# Substitutions in a nanobody against a yeast SIS domain

The nanobody covers a largely hydrophobic helical surface, a neighbouring strand and an acidic loop on the SIS domain of the putative glutamine--fructose-6-phosphate aminotransferase [isomerizing] of Saccharomyces cerevisiae.

Target sequence: WLTELRRAKRIIMIASKASFHSCLAARPIFEELMEVPVNVELALDFVDRNCCIFRNDVCIFVSRSGETTDTINALNYCIKKEAVTIGVVNCSGSSISRFTHCGVHTNTGPEKGIATTKSYTSQYIALVMIALWMSEDLVS

Starting binder: EVQLVESGGGLVQPGRSLTLSCAASGFTSRILLGGWYRQAPGKQRELVAAIGRRRTLYADSVKGRFTISRDNAKNSIYLQMNSLRPEDTALYYCAAIDSDVMILYWGQGTQVTVSS

Numbering is sequential along each chain, without an antibody scheme. All structures and binding changes are computed, not measured. Each step modifies the reference, the best design so far.

## Step 1: Leu104Pro

Binder Leu104, in CDR3, pairs its backbone with target His105 and touches Thr106, Ser122, Ile125 and Met129. Proline here yields a far looser predicted binder. It contacts target Val104 and Thr106, but the backbone bond disappears and the pose shifts, probably because proline lacks the amide hydrogen used in strand pairing.

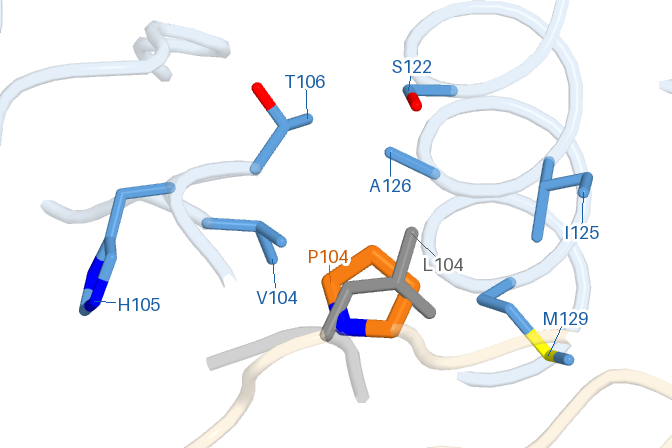
Leu104Pro beside target His105, Thr106 and Met129, with the old side chain gray, the new orange and the target blue. Throughout, dashed lines are the polar contacts of just the one model drawn; the description keeps to bonds found in a majority of the models.

## Step 2: Arg53Thr and Arg55Asn

In CDR2, Arg53 hydrogen-bonds through its backbone to target Glu136, and Arg55 bonds to target Leu33 and Ser135. The substitutions are expected to leave binding about as it is. Both new residues hydrogen-bond to Glu136, perhaps offsetting the lost contacts.

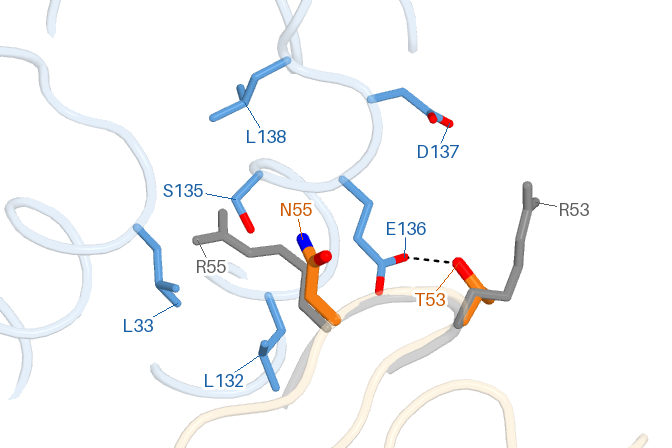
Arg53Thr and Arg55Asn near target Leu33, Ser135 and Glu136.

## Step 3: Ile51Tyr and Leu57Asn

Also in CDR2, Ile51 grazes target Leu132, while Leu57 rests on target Ile29. As a result of these substitutions, predicted affinity is lost. Tyr51 remains marginal, Asn57 meets target Leu33, and backbone bonds to target Glu136 disappear. A polar amide may suit this hydrophobic patch poorly, though neither substitution is tested alone.

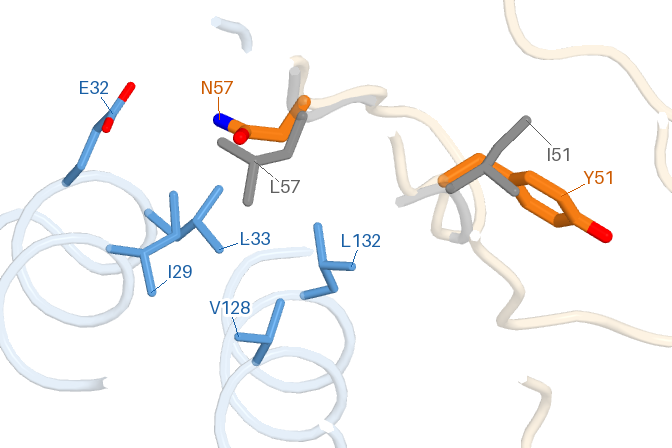
Ile51Tyr and Leu57Asn near target Ile29, Leu33 and Leu132.

## Step 4: Leu33Ala and Ile97Phe

Binder Leu33, in CDR1, touches target Met129 and Trp133; Ile97, in CDR3, touches target Val104 and Met129. The pair seems to help modelled binding and becomes the reference. Phe97 keeps its contacts and adds Trp133, while Ala33 lies against target Met129 and Leu132. The smaller residue plausibly makes room for the ring.

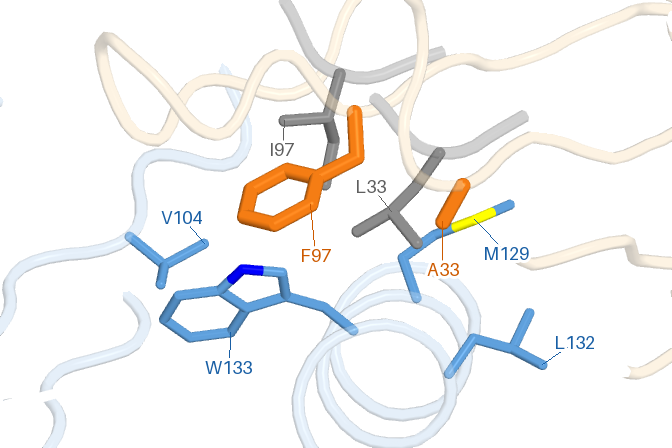
Leu33Ala and Ile97Phe against target Val104, Met129, Leu132 and Trp133.

## Step 5: Arg53Thr and Ala95Arg

Binder Arg53 now leans on target Glu136, and Ala95, in CDR3, just reaches target Ile125 and Met129. Against the reference, predicted binding is weaker. Thr53 hydrogen-bonds to Glu136 and Arg95 to target Thr106 and Ser122, but binder Phe97 loses Met129. Since step 2 tolerates Thr53, the likelier cause is a bulky charge beside hydrophobic residues.

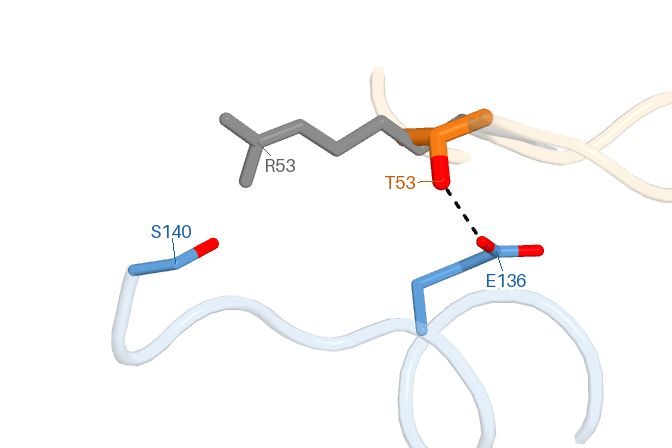
Arg53Thr near target Glu136 and Ser140.

## Step 6: Ala33Met and Gly34Gln

In CDR1, Ala33 contacts target Met129 and Leu132, and Gly34 skims Met129. These substitutions yield a binder predicted to match the reference. Met33 exchanges target Met129 for Trp133, apparently an even trade, and Gln34 adds little contact.

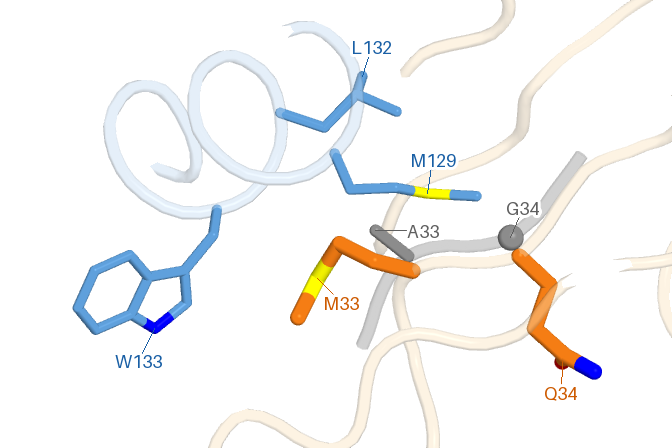
Ala33Met and Gly34Gln beside target Met129, Leu132 and Trp133.

## Step 7: Leu32Trp and Leu104Ser

Leu32, in CDR1, brushes target Trp133 and Glu136; binder Leu104 pairs with target His105 and covers Ile125, Ala126 and Met129. Binding is expected to stay much the same. Trp32 lies against target Trp133 and Leu138, while Ser104 gives up the helix contacts but keeps its backbone bonds. The backbone may matter most at 104, although tryptophan could be masking a loss.

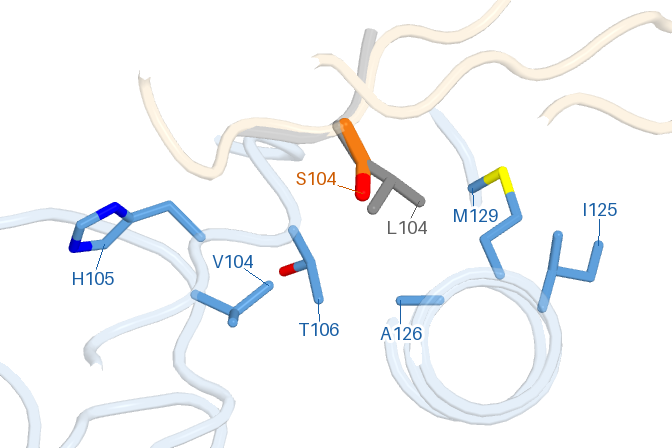
Leu104Ser near target His105, Ile125, Ala126 and Met129.

## Step 8: Arg55Tyr and Tyr105Ser

Binder Arg55 rests on target Leu33, and Tyr105, in CDR3, hardly reaches target Asn107. With both replaced, computed affinity falls. Tyr55 keeps its partner, Ser105 has no lasting contact, and binder Ala33 and Leu57 lose hydrophobic packing. That loss may explain the result, but either substitution could cause it.

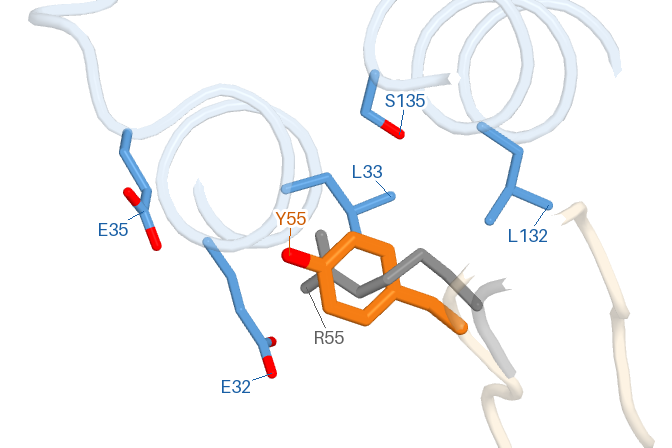
Arg55Tyr near target Leu33, Glu35 and Ser135.

## Step 9: Leu32His and Leu57Val

Binder Leu32 sits at the fringe of target Trp133 and Glu136, and binder Leu57 touches target Leu33. Together the substitutions appear to help predicted binding and are carried forward. His32 meets Trp133 and hydrogen-bonds to Glu136, while Val57 spans target Ile29 and Leu33. Either the polar ring or the compact hydrophobic side chain could supply the gain.

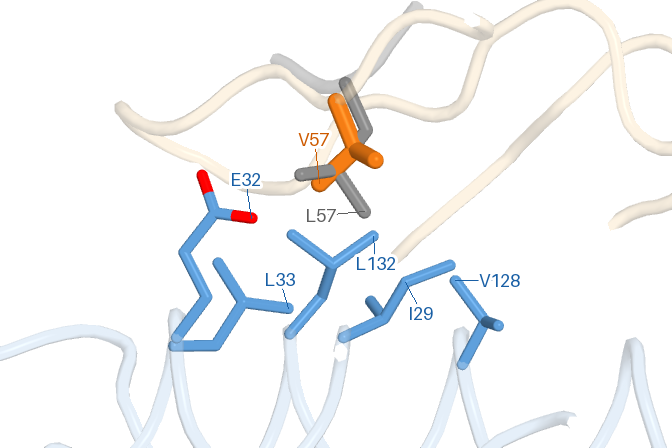
Leu57Val beside target Ile29 and Leu33.

## Step 10: Thr28Ile

Thr28, in CDR1, makes no persistent contact with the target. Compared with the reference, the variant is computed to be equivalent. Isoleucine also stays clear of the target, which probably explains the indifference.

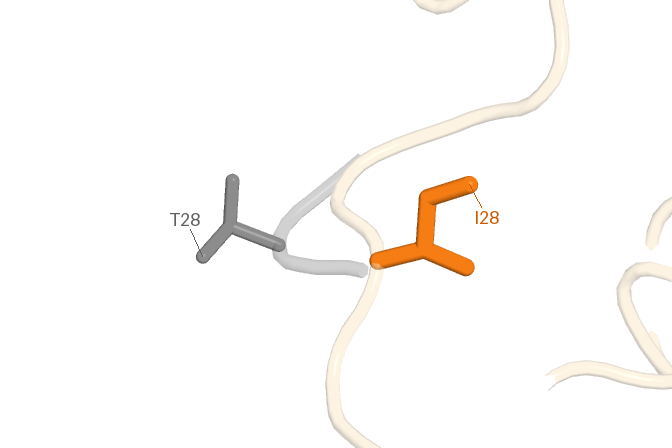
Thr28Ile, with the old binder laid onto the new pose and no target residue close enough to draw.

## Step 11: His32Trp and Met102Leu

Binder His32 contacts target Trp133 and Glu136; Met102, in CDR3, touches target Val104 and Trp133 and pairs with His105. Replacing both yields an equivalent predicted binder. Trp32 keeps Trp133 but loses the Glu136 bond, while Leu102 adds target Cys102 and Gly103. That hydrogen bond seems dispensable.

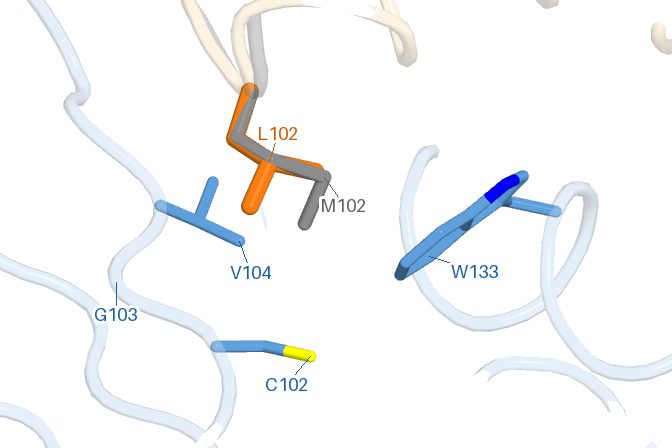
Met102Leu beside target Cys102, Gly103, Val104 and Trp133.

## Step 12: Met102Leu

Binder Met102, lying along target Val104 and His105, now changes alone. This is expected to leave binding as it is. Leucine again adds target Cys102 and Gly103 and preserves the backbone pairing, suggesting that either hydrophobic side chain suffices.

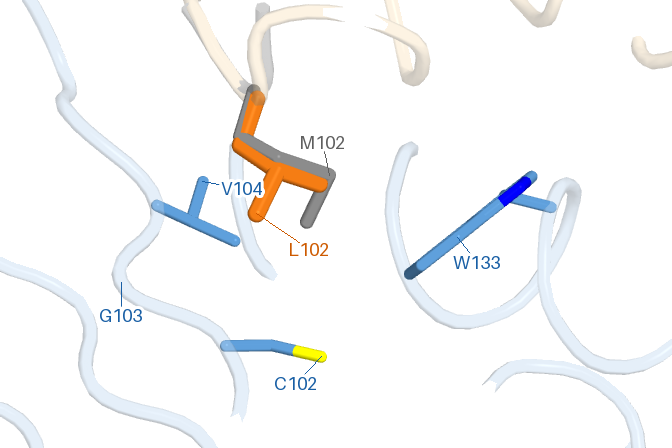
Met102Leu alone against target Cys102, Gly103, Val104 and Trp133.

## Step 13: Phe97Ile

Binder Phe97 bridges target Val104, Met129 and Trp133. On returning to isoleucine, predicted affinity is lost. Ile97 no longer reaches Trp133, and binder Ala33 loses target Leu132. This single substitution supports a contribution from the aromatic ring, at least with alanine at 33.

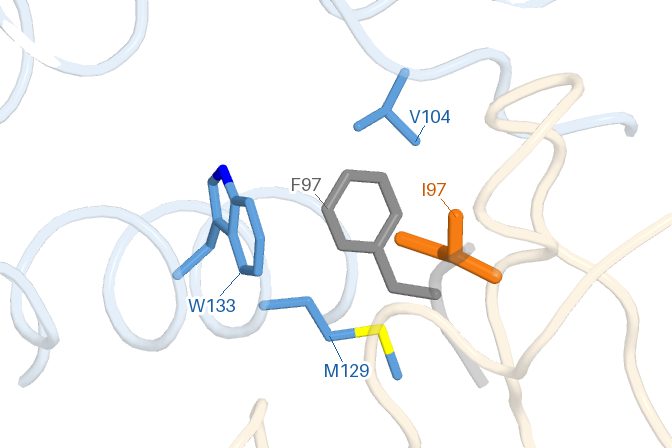
Phe97Ile against target Val104, Met129 and Trp133.

## Step 14: Arg30Gly and Val101Thr

Neither Arg30 in CDR1 nor Val101 in CDR3 holds a stable target contact. Their substitution seems not to matter for modelled binding. Gly30 and Thr101 are equally detached, and the contact changes elsewhere have no evident net effect.

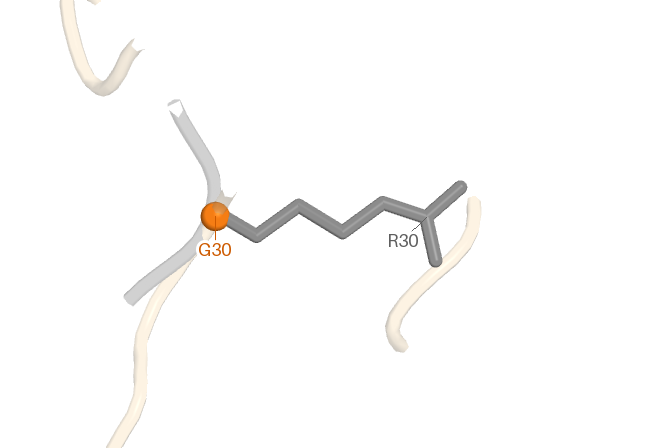
Arg30Gly, with no target residue near enough to show.

## Step 15: Ile51Met and Leu104Val

Binder Ile51 grazes target Leu132; binder Leu104 bonds to target His105 and Asn107 and touches Thr106, Ala126 and Met129. Relative to the reference, predicted binding is equivalent. Met51 stays peripheral, and Val104 retains only Ala126 and the His105 pairing, again suggesting that the backbone outweighs the side chain.

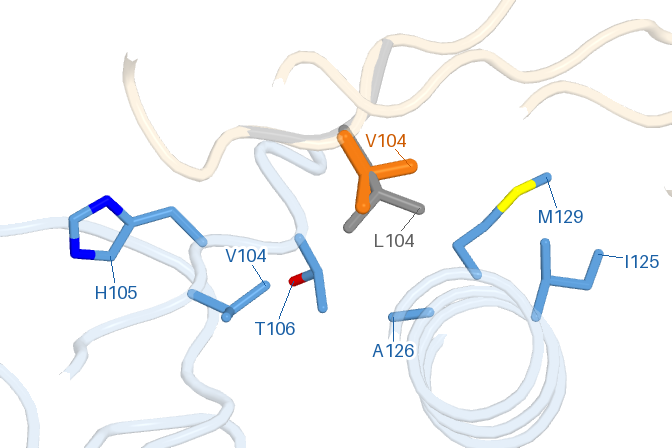
Leu104Val near target His105, Ala126 and Met129.

## Step 16: Ser99Ala

Ser99, in CDR3, lies against target Trp133. Alanine here yields a slightly tighter predicted binder, which becomes the reference. The contacts are unchanged and do not explain the gain, although a methyl group may suit the indole ring better than a hydroxyl does.

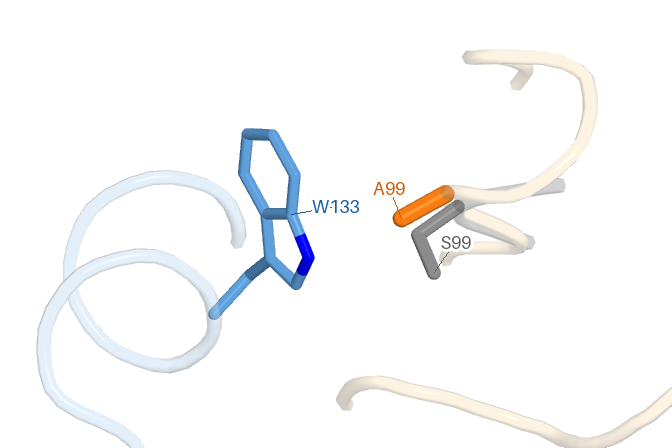
Ser99Ala against target Trp133.

## Step 17: Ala95Leu

Binder Ala95 only brushes target Ile125 and Met129. Leucine is expected to leave binding essentially unchanged. It packs against both, but binder Leu104 loses Met129, so contact may simply be redistributed. The site seems to accept hydrophobic bulk more readily than arginine.

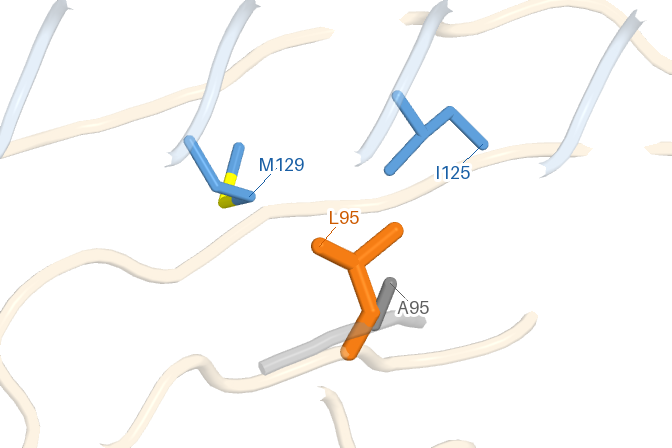
Ala95Leu against target Ile125 and Met129.

## Step 18: Ala99Trp

Binder Ala99 touches only target Trp133. As a result of the substitution, computed affinity drops. Trp99 additionally reaches target Leu2 and Leu5, but binder Ala33 loses its packing and binder Arg30 loses a salt bridge to target Glu136. The large ring probably displaces neighbouring CDR1.

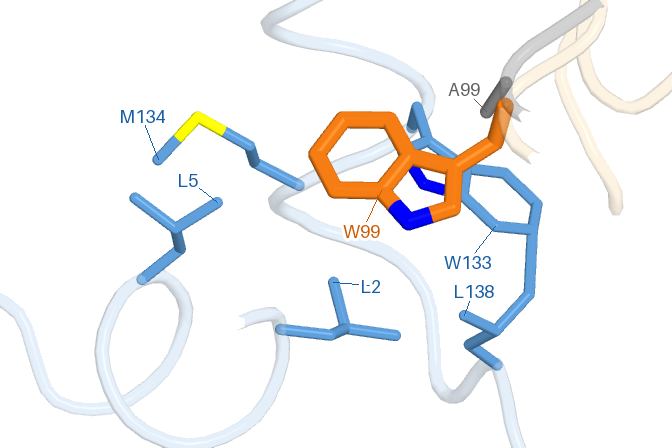
Ala99Trp near target Leu2, Leu5 and Trp133.

## Step 19: Arg55Asn and Met102Leu

Binder Arg55 touches and hydrogen-bonds to target Leu33, while binder Met102 contacts target Val104, His105 and Trp133. The pair appears to make little difference to predicted binding. Asn55 bonds instead to target Leu138 and Ser140, and Leu102 trades Trp133 for target Cys102 and Gly103, exchanges that seem to balance.

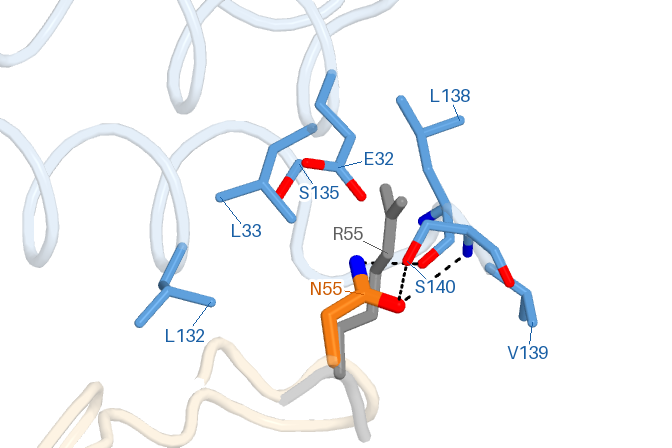
Arg55Asn near target Leu33, Leu138 and Ser140.

## Leu32His, Leu33Ala, Leu57Val, Ile97Phe and Ser99Ala together

The best design of the series is the reference from step 16. It is predicted to bind far better than the start, with a confidently modelled interface.

Final binder: EVQLVESGGGLVQPGRSLTLSCAASGFTSRIHAGGWYRQAPGKQRELVAAIGRRRTVYADSVKGRFTISRDNAKNSIYLQMNSLRPEDTALYYCAAFDADVMILYWGQGTQVTVSS

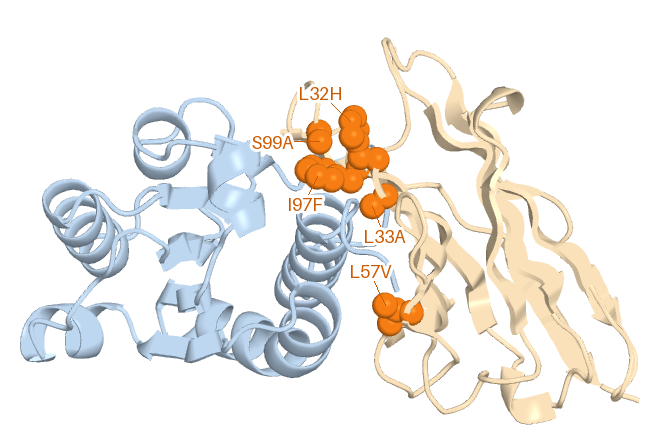
The final complex, with the target pale blue, the binder pale orange and side chains that differ from the start as orange spheres.

## What the target wants from a binder

The predictions favour a CDR3 whose backbone pairs with target His105 through binder positions 102 and 104. Methionine or leucine serves at 102, and 104 tolerates smaller residues in the combinations tried. Beside this pairing, they favour an aromatic ring at binder 97, spanning target Val104, Met129 and Trp133, and, slightly, alanine at binder 99.

The preferred design also has a small residue at 33, a ring at 32 against target Trp133 and a compact hydrophobic residue at 57 against target Ile29 and Leu33, although none is tested alone. Framework residues Tyr37, Arg45, Leu47 and Trp106 cover the target helix from Thr121 to Val128, while binder positions 53 and 55 accept smaller polar residues.

The predictions disfavour proline at binder 104 and tryptophan at 99. Paired substitutions also cast doubt on arginine at 95, Tyr51 with Asn57, and Tyr55 with Ser105. Extra contacts appear to offer little when they cost the backbone pairing or the central hydrophobic packing.